The target is the post-transcriptional regulator ComN from Bacillaceae: MNSQLISEWKPQLGRVIDSKVNELIYLGYNEATSERVWQCLLKKVWKKDGAMPLHQIVEDILHLKPHIFMSYMTQLAYQSDDLEGAIAGVLSD

The starting binder is a nanobody, numbered sequentially along its chain: QVQLQESGGGLVQPGGSLRLSCAASGDLDGYIAIGWYRQAPGHQRELVAVKRFLREIKYTESVKGRFTISRDNARKMVYLQMNSLKPEDTAVYYCNAIELSDDTDDDEIEQYWGQGTQVTVSS

Co-folded model of the target and the binder:
């Protein structure tokens, strides 16, 4: 019913996000943090900062599947490794 | 739209110390890499120190043991502690951050730079 931009809801979502982080850590995803969960949702689930009601955002956070989060983390790790050669010198555009 | 703002540069004598600060607009855990680069007149921009996701901090050889990168996640700050400064360290120092692109059709990254802060080491 009441819709705001996803980013505008974030200050109210701390406990829900922390609950997802704790779940992921329990399942063995030890690199989970609140910001990484949030970024995973932004980049893999929502894709845009659009208007949504709070209950839908809460559902999306709670339903974030571990394999989606792991895929996101794998992409971060791949990009980190891909920088190895460039970081030996000057990073360019 | 990450924004980076450096501060803490200045004029210092050889052997002196400075601490550079970089204020980031986003939470630091979201970056693939964050670090410091420098550029002296007539030279290419070169790495000083970088922390990559899941990798050890990397320093260019000429600053190892003298410079230390650190961060304060709560304040979204990245620091470069520079000790035992030498005239060769004279340069504009830039904060740099790398994250996954919002346009994720492939494995793209986005790179952000601050405007730089001047460090001058002379007697």
């Amino acid at each position: 019913m009441n819709s705001q931009l996803i980013s505008e809801w974030k200050p109210q979502l701390g406990r829900v996000i922390d609950s997802k982080v704790n779940e992921l850590i329990y399942l063995g995803y030890n690199e989970a943090t609140s910001e990484r969960v949030w970024q995973c949702l932004l980049k893999k689930v929502w894709k845009k900062d659009g208007a949504m009601p709070l209950h839908q955002i809460v559902e999306d956070i709670l339903h974030l599947k571990p394999h989606i989060f792991m895929s996101y983390m794998t992409q971060l790790a791949y990009q980190s490794d891909d920088l190895e050669g460039a970081i030996a010198g000057v990073l360019s555009d | 739209q990450v924004q980076l703002q450096e501060s803490g540069g200045g004029l210092v004598q050889p052997g002196g110390s400075l601490r550079l600060s970089c204020a980031a607009s986003g939470d630091l855990d979201g970056y693939i890499a964050i670090g410091w680069y420098r550029q002296a007149p007539g030279h290419q921009r070169e790495l000083v120190a970088v922390k990559r996701f899941l990798r050890e901090i990397k320093y260019t050889e000429s600053v190892k043991g003298r410079f230390t990168i650190s961060r304060d996640n709560a304040r979204k700050m990245v620091y470069l502690q520079m000790n035992s400064l030498k005239p060769e360290d004279t340069a504009v120092y830039y904060c740099n951050a790398i994250e996954l692109s919002d346009d994720t059709d492939d494995d793209e990254i986005e790179q952000y730079w601050g405007q730089g802060t001047q460090v001058t080491v002379s007697s």

Every structure and binding outcome described here is predicted, and none has been measured.

The Leu100→Arg, Asp107→Ser mutant is expected to bind far less avidly than the parent sequence, here the starting nanobody. Both positions lie in CDR3, where Leu100 rests against target Lys43, Tyr72, Gln75 and Leu76, and Asp107 hydrogen-bonds to target Gln75 and Gln79. The mutant has no reliable pose; arginine may suit this partly hydrophobic, lysine-flanked site poorly.

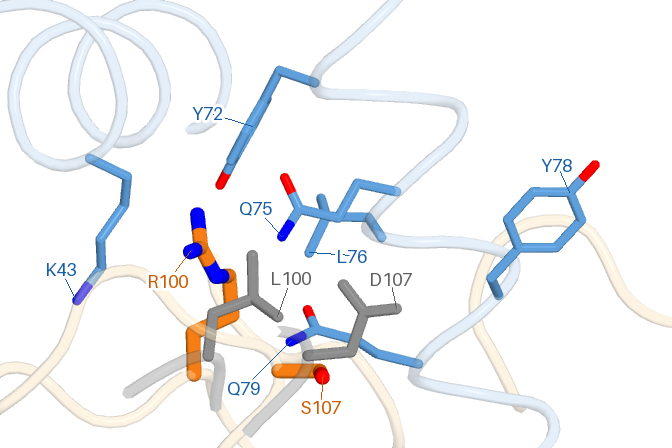
Leu100→Arg and Asp107→Ser near target Lys43, Gln75, Leu76 and Gln79, with old side chains gray, new ones orange and target residues blue. Dashes in these pictures mark polar contacts in a single prediction; the text follows the consensus of the predictions, so the two can differ.

After Ala33→Leu in CDR1 and Asp103→Ser in CDR3, the binder is predicted to bind tighter. Alanine only grazes target Leu83, whereas leucine reaches Leu83, Glu84 and Ile87, plausibly filling out a hydrophobic contact. Position 103 gains a backbone hydrogen bond to target Lys43. The pose also shifts, so credit cannot be divided. This design becomes the parent sequence.

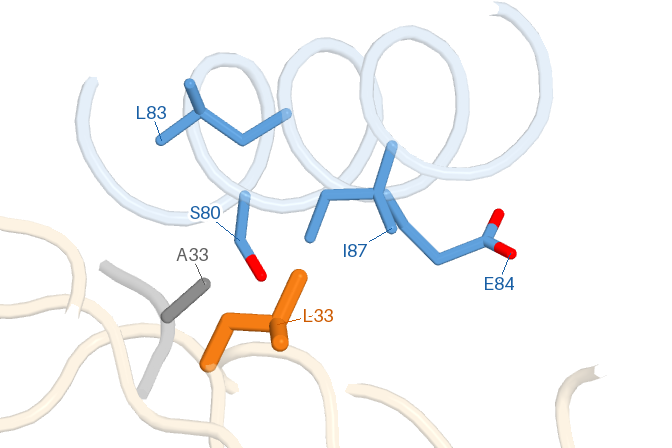
Ala33→Leu beside target Leu83, Glu84 and Ile87.

The predicted consequence of Asp102→Ile with Asp105→Pro is a loss of affinity. In CDR3, Ile102 trades a hydrogen bond to target Gln39 for contact with Leu42 and Lys43, while Pro105 settles against target Leu42 and Lys47 through Asp49. Binder Ser103 and Thr104 each lose a hydrogen bond, which may outweigh the added packing.

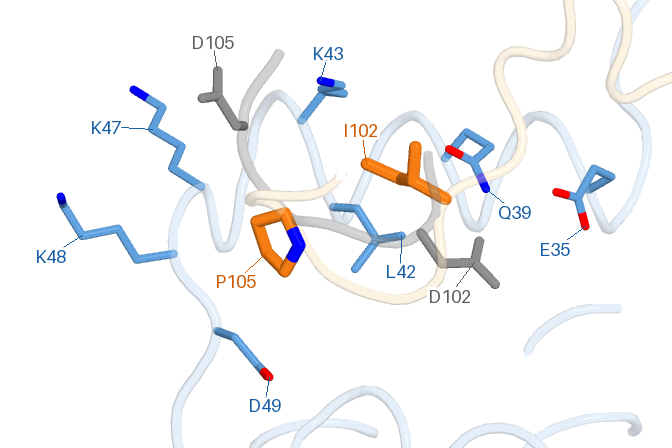
Asp102→Ile and Asp105→Pro near target Gln39, Leu42, Lys43 and Lys47.

Val50→Lys with Asp106→Tyr appears to impair predicted binding severely. In the parent sequence, Val50 of CDR2 brushes target Glu84, and Asp106 of CDR3 forms a salt bridge with target Lys44. Tyrosine cannot supply that charge, but without a dependable pose neither mutation can be singled out.

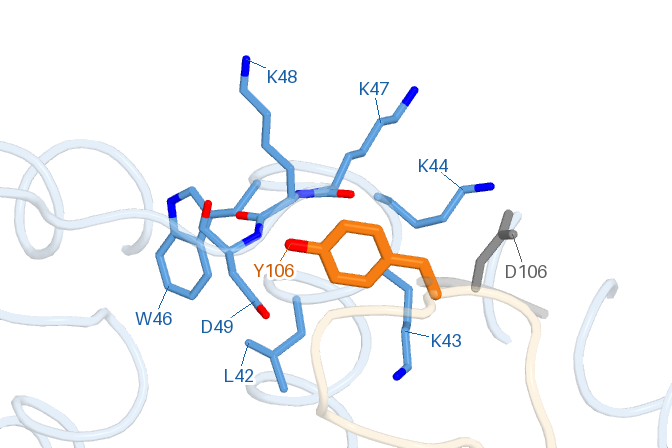
Asp106→Tyr overlaid on the parent pose, near target Lys43 and Lys44.

In the Asp102→Ile, Ile109→Pro variant, predicted recognition is about the same. Ile102 again gives up target Gln39 for Leu42, and Pro109, also in CDR3, retains isoleucine's contact with target Leu83. A new salt bridge from binder Asp107 to target Lys43 may offset the lost hydrogen bonds. The parent sequence is retained.

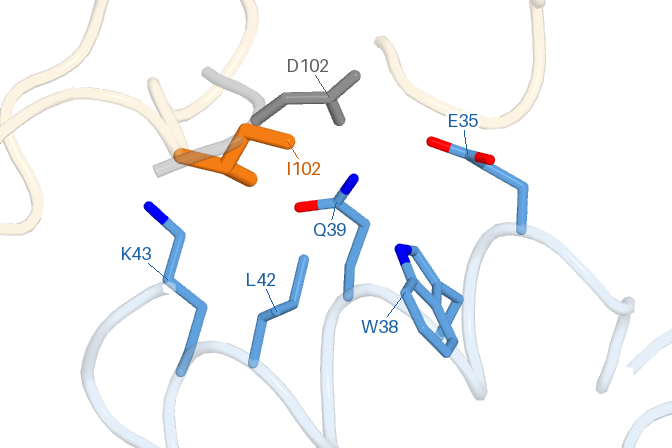
Asp102→Ile near target Glu35, Gln39 and Leu42.

Given Val50→Ala and Asp102→Leu, the model would expect greatly diminished binding. No credible pose emerges, and the modest original contacts, to target Glu84 and Gln39 respectively, do not explain why. Like the earlier design altering Val50, this one also changes CDR3, so a structural role for the valine remains conjecture.

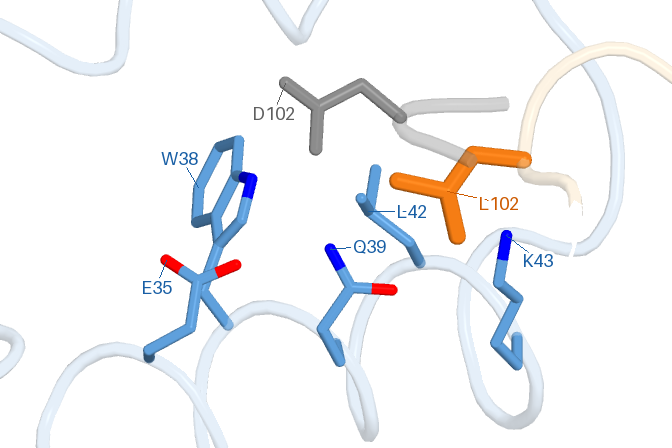
Asp102→Leu overlaid on the parent pose, near target Glu35, Gln39 and Leu42.

The Thr104→Ser, Asp106→Asn mutant is expected to bind much as the parent sequence does, and is not adopted. Ser104 loses threonine's hydrogen bonds to the backbone of target Lys47 and Lys48, and neutral Asn106 abandons the salt bridge to target Lys44. These CDR3 contacts seem to contribute little.

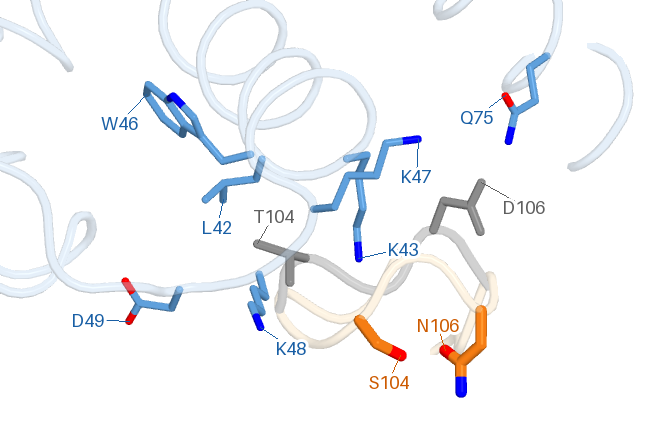
Thr104→Ser and Asp106→Asn near target Lys43, Lys47 and Lys48.

After Asp27→Glu in CDR1 and Lys58→Arg in CDR2, the binder is predicted to bind more loosely. Asp27 touches target Glu35 despite their like charges, whereas Glu27 finds no lasting partner. Arg58 preserves the salt bridge to target Glu84, and binder Asp106 slips off target Lys43. These small changes offer no clear explanation.

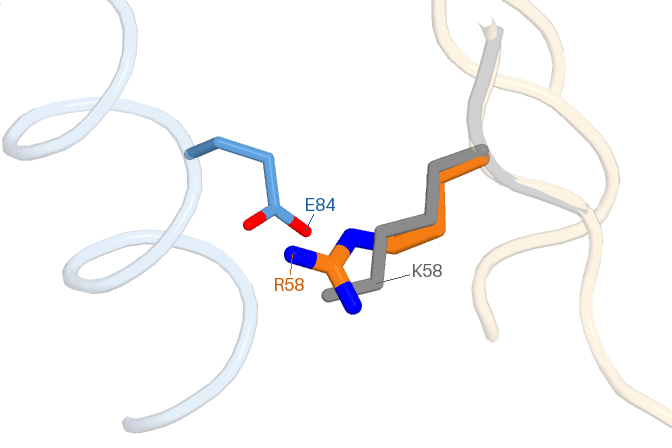
Lys58→Arg beside target Glu84.

For Gly30→Arg with Thr104→Ile, the prediction is essentially no difference, and the parent sequence stands. In CDR1, arginine turns glycine's faint contact with target Glu35 into a salt bridge. Ile104 stays against target Leu42, Lys47 and Lys48 without threonine's hydrogen bonds, and binder Asp106 loses its salt bridge. Gains and losses may cancel.

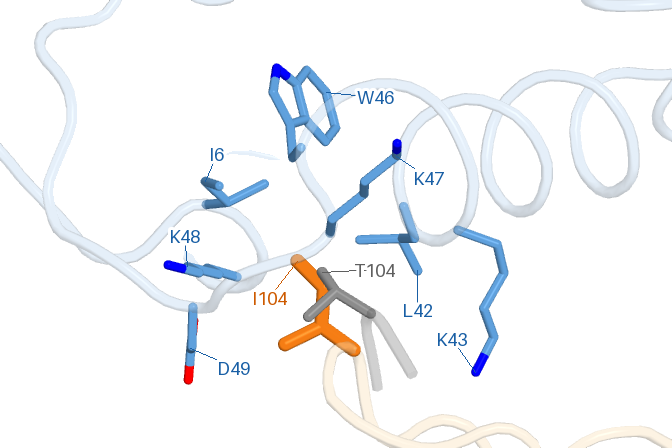
Thr104→Ile beside target Leu42, Lys47, Lys48 and Asp49.

Asp29→Ala with Leu54→Gln appears to weaken modelled binding sharply, leaving no trustworthy pose. Asp29 of CDR1 ordinarily pairs with target Arg36, while Leu54 of CDR2 lies against target Glu31 and Met73. The design removes both a complementary charge and a hydrophobic side chain, and either could matter.

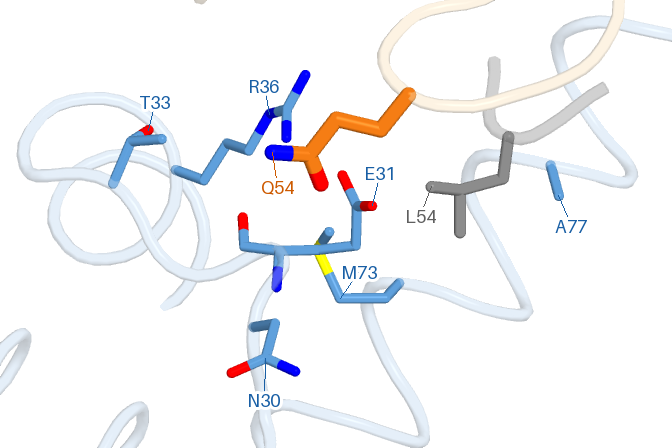
Leu54→Gln overlaid on the parent pose, near target Glu31 and Met73.

In the Asp29→Glu, Lys58→Arg variant, predicted recognition is far poorer. Glu29 still touches target Thr33 but forms no salt bridge with Arg36, and binder Ile32 loses its backbone hydrogen bond to target Ser80. Arg58 remains paired with target Glu84. Side-chain length, as well as charge, may therefore matter at position 29.

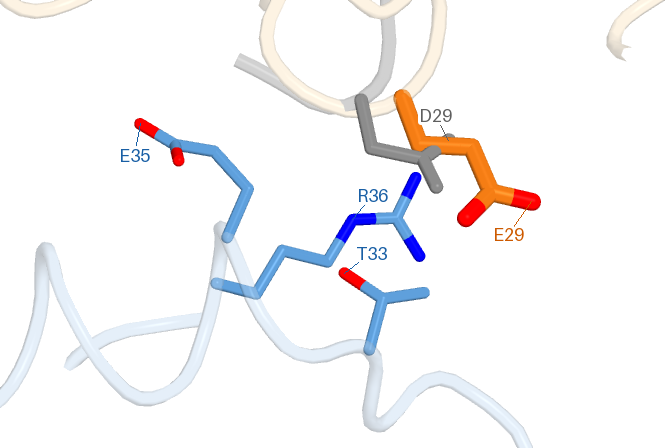
Asp29→Glu near target Thr33, Glu35 and Arg36.

Given Asp29→Asn and Phe53→His, the model would expect much weaker binding. Phe53 of CDR2 nestles among target Arg36, Met73, Leu76 and Ala77, a largely nonpolar site that histidine probably suits less well. Asparagine meanwhile removes the charge facing target Arg36, and no convincing pose remains.

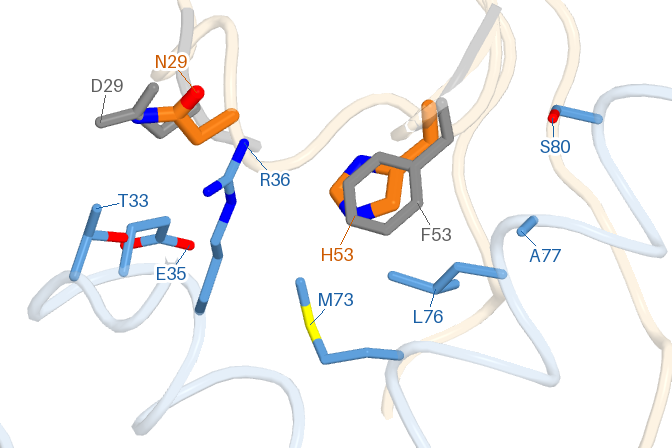
Asp29→Asn and Phe53→His near target Arg36, Met73, Leu76 and Ala77.

The Asp27→Thr, Leu33→Phe mutant is expected to bind less avidly than the parent sequence. Thr27 keeps contact with target Glu35 without the like charge, and Phe33 meets the same target residues as leucine: Leu83, Glu84 and Ile87. The contacts do not explain the decline, although the ring may be too bulky.

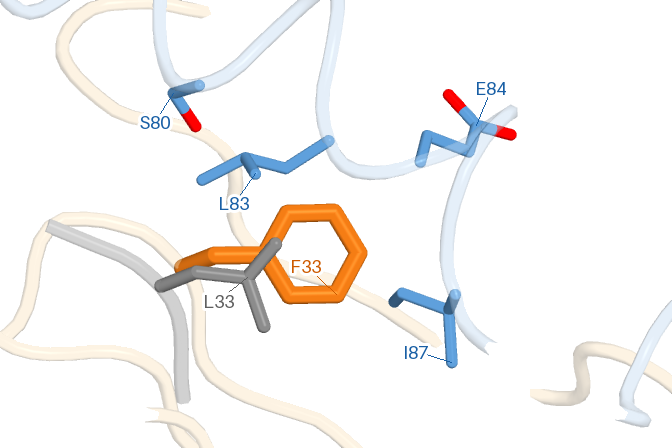
Leu33→Phe beside target Leu83, Glu84 and Ile87.

After Glu99→Arg and Asp105→Pro in CDR3, the binder is predicted to bind tighter. Glu99 has no steady partner, whereas arginine forms a salt bridge with target Glu35, and Pro105 leans on target Lys47. The charge reversal is a plausible contributor, though it is not tested alone. Both mutations enter the parent sequence.

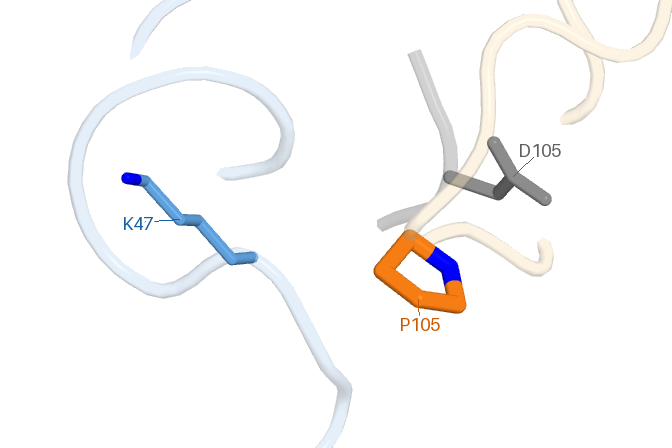
Asp105→Pro beside target Lys47.

The predicted consequence of Asp29→Ser with Ile109→Val is a large loss. Serine keeps only a glancing contact with target Arg36, forfeiting aspartate's salt bridge and backbone hydrogen bond. Val109 still meets target Leu83, which makes position 29 the likelier cause.

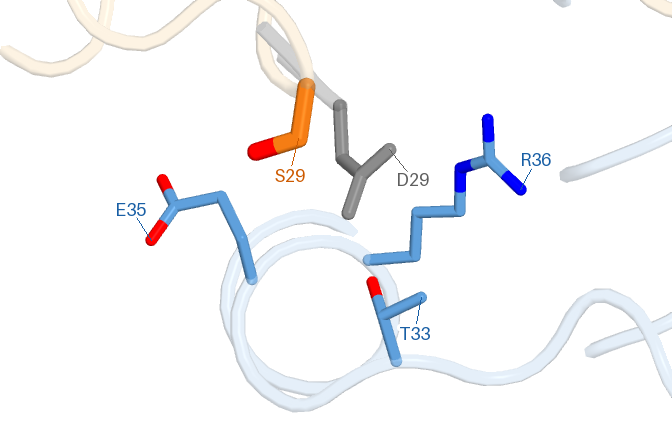
Asp29→Ser near target Thr33, Glu35 and Arg36.

Phe53→Asp with Leu100→Tyr appears to impair predicted binding drastically, and no reliable pose is found. Aspartate replaces the ring lying against target Met73, Leu76 and Ala77 with a small charged group, while tyrosine enlarges the side chain contacting target Lys43 and Leu76. Either could disrupt the packing around Leu76.

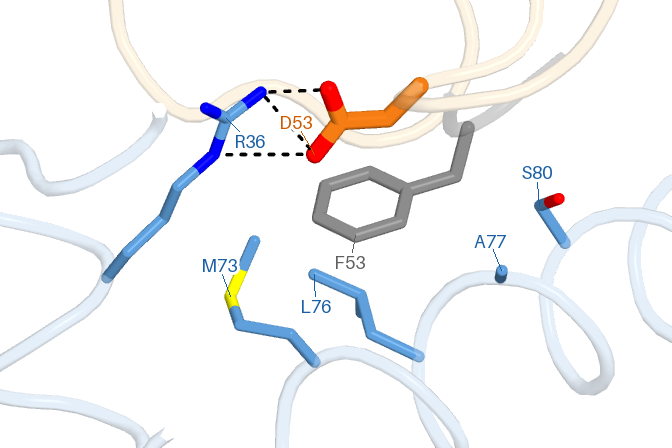
Phe53→Asp near target Arg36, Met73, Leu76 and Ala77.

In the Gly30→Asn, Ile109→Pro variant, predicted recognition is better. Asn30 hydrogen-bonds to target Glu35, which glycine scarcely reaches, and Pro109 adds target Gln79 to its Leu83 contact. Binder Asp29 gains a hydrogen bond to target Thr33, although binder Ile32 and Leu33 leave target Leu83. Neither mutation is isolated, and both pass into the parent sequence.

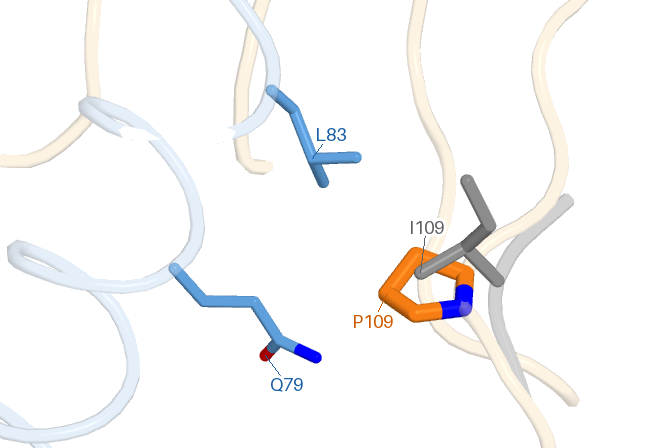
Ile109→Pro beside target Gln79 and Leu83.

Given Asp29→Asn and Lys58→Glu, the model would expect greatly diminished binding. Asparagine cannot sustain the salt bridge to target Arg36, and glutamate puts a like charge where lysine pairs with target Glu84. Losing both ion pairs plausibly explains the absence of a dependable pose.

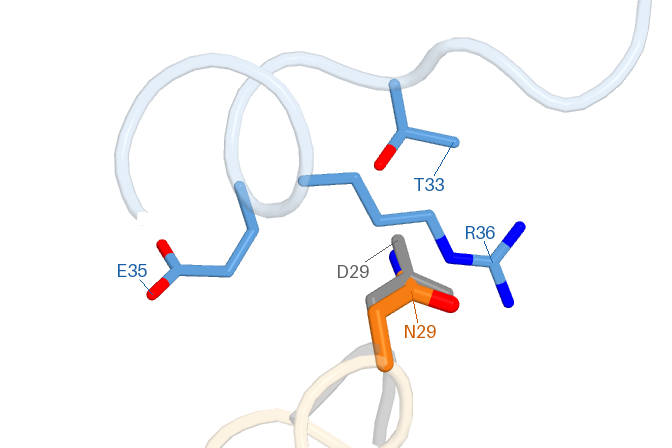
Asp29→Asn overlaid on the parent pose, near target Thr33, Glu35 and Arg36.

The best design carries Gly30→Asn, Ala33→Leu, Glu99→Arg, Asp103→Ser, Asp105→Pro and Ile109→Pro, and is confidently modelled and predicted to bind far better than the starting nanobody: QVQLQESGGGLVQPGGSLRLSCAASGDLDNYILIGWYRQAPGHQRELVAVKRFLREIKYTESVKGRFTISRDNARKMVYLQMNSLKPEDTAVYYCNAIRLSDSTPDDEPEQYWGQGTQVTVSS

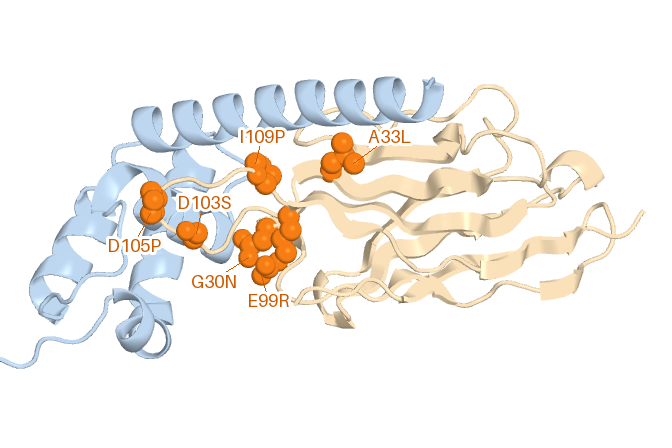
The final complex, with the target pale blue, the binder pale orange and the mutated side chains as orange spheres.

Against ComN, the predictions favor hydrophobic packing on the target's helices, bordered by matched charges. Binder Phe53, Leu54, Ile32 and Leu100 together cover target Met73, Leu76 and Ala77. Binder Ile98, Pro109 and the framework residue Tyr37 cover target Leu83, Ile87 and Leu91, with leucine at position 33 beside Glu84. Among polar contacts, the predictions favor aspartate at 29 for target Arg36, asparagine at 30 for target Glu35, and basic residues at 52, 55 and 58 for target Asp81 and Glu84. Arg99, Ser103 and Pro105 arrive in improved designs but hold no steady contacts in the final complex, and positions 104 and 106 tolerate some change.

Although all mutations are tested in pairs, the predictions argue most consistently against replacing Asp29, even with glutamate or asparagine. They also disfavor polar residues at 53, arginine or tyrosine at 100, and lysine or alanine at 50.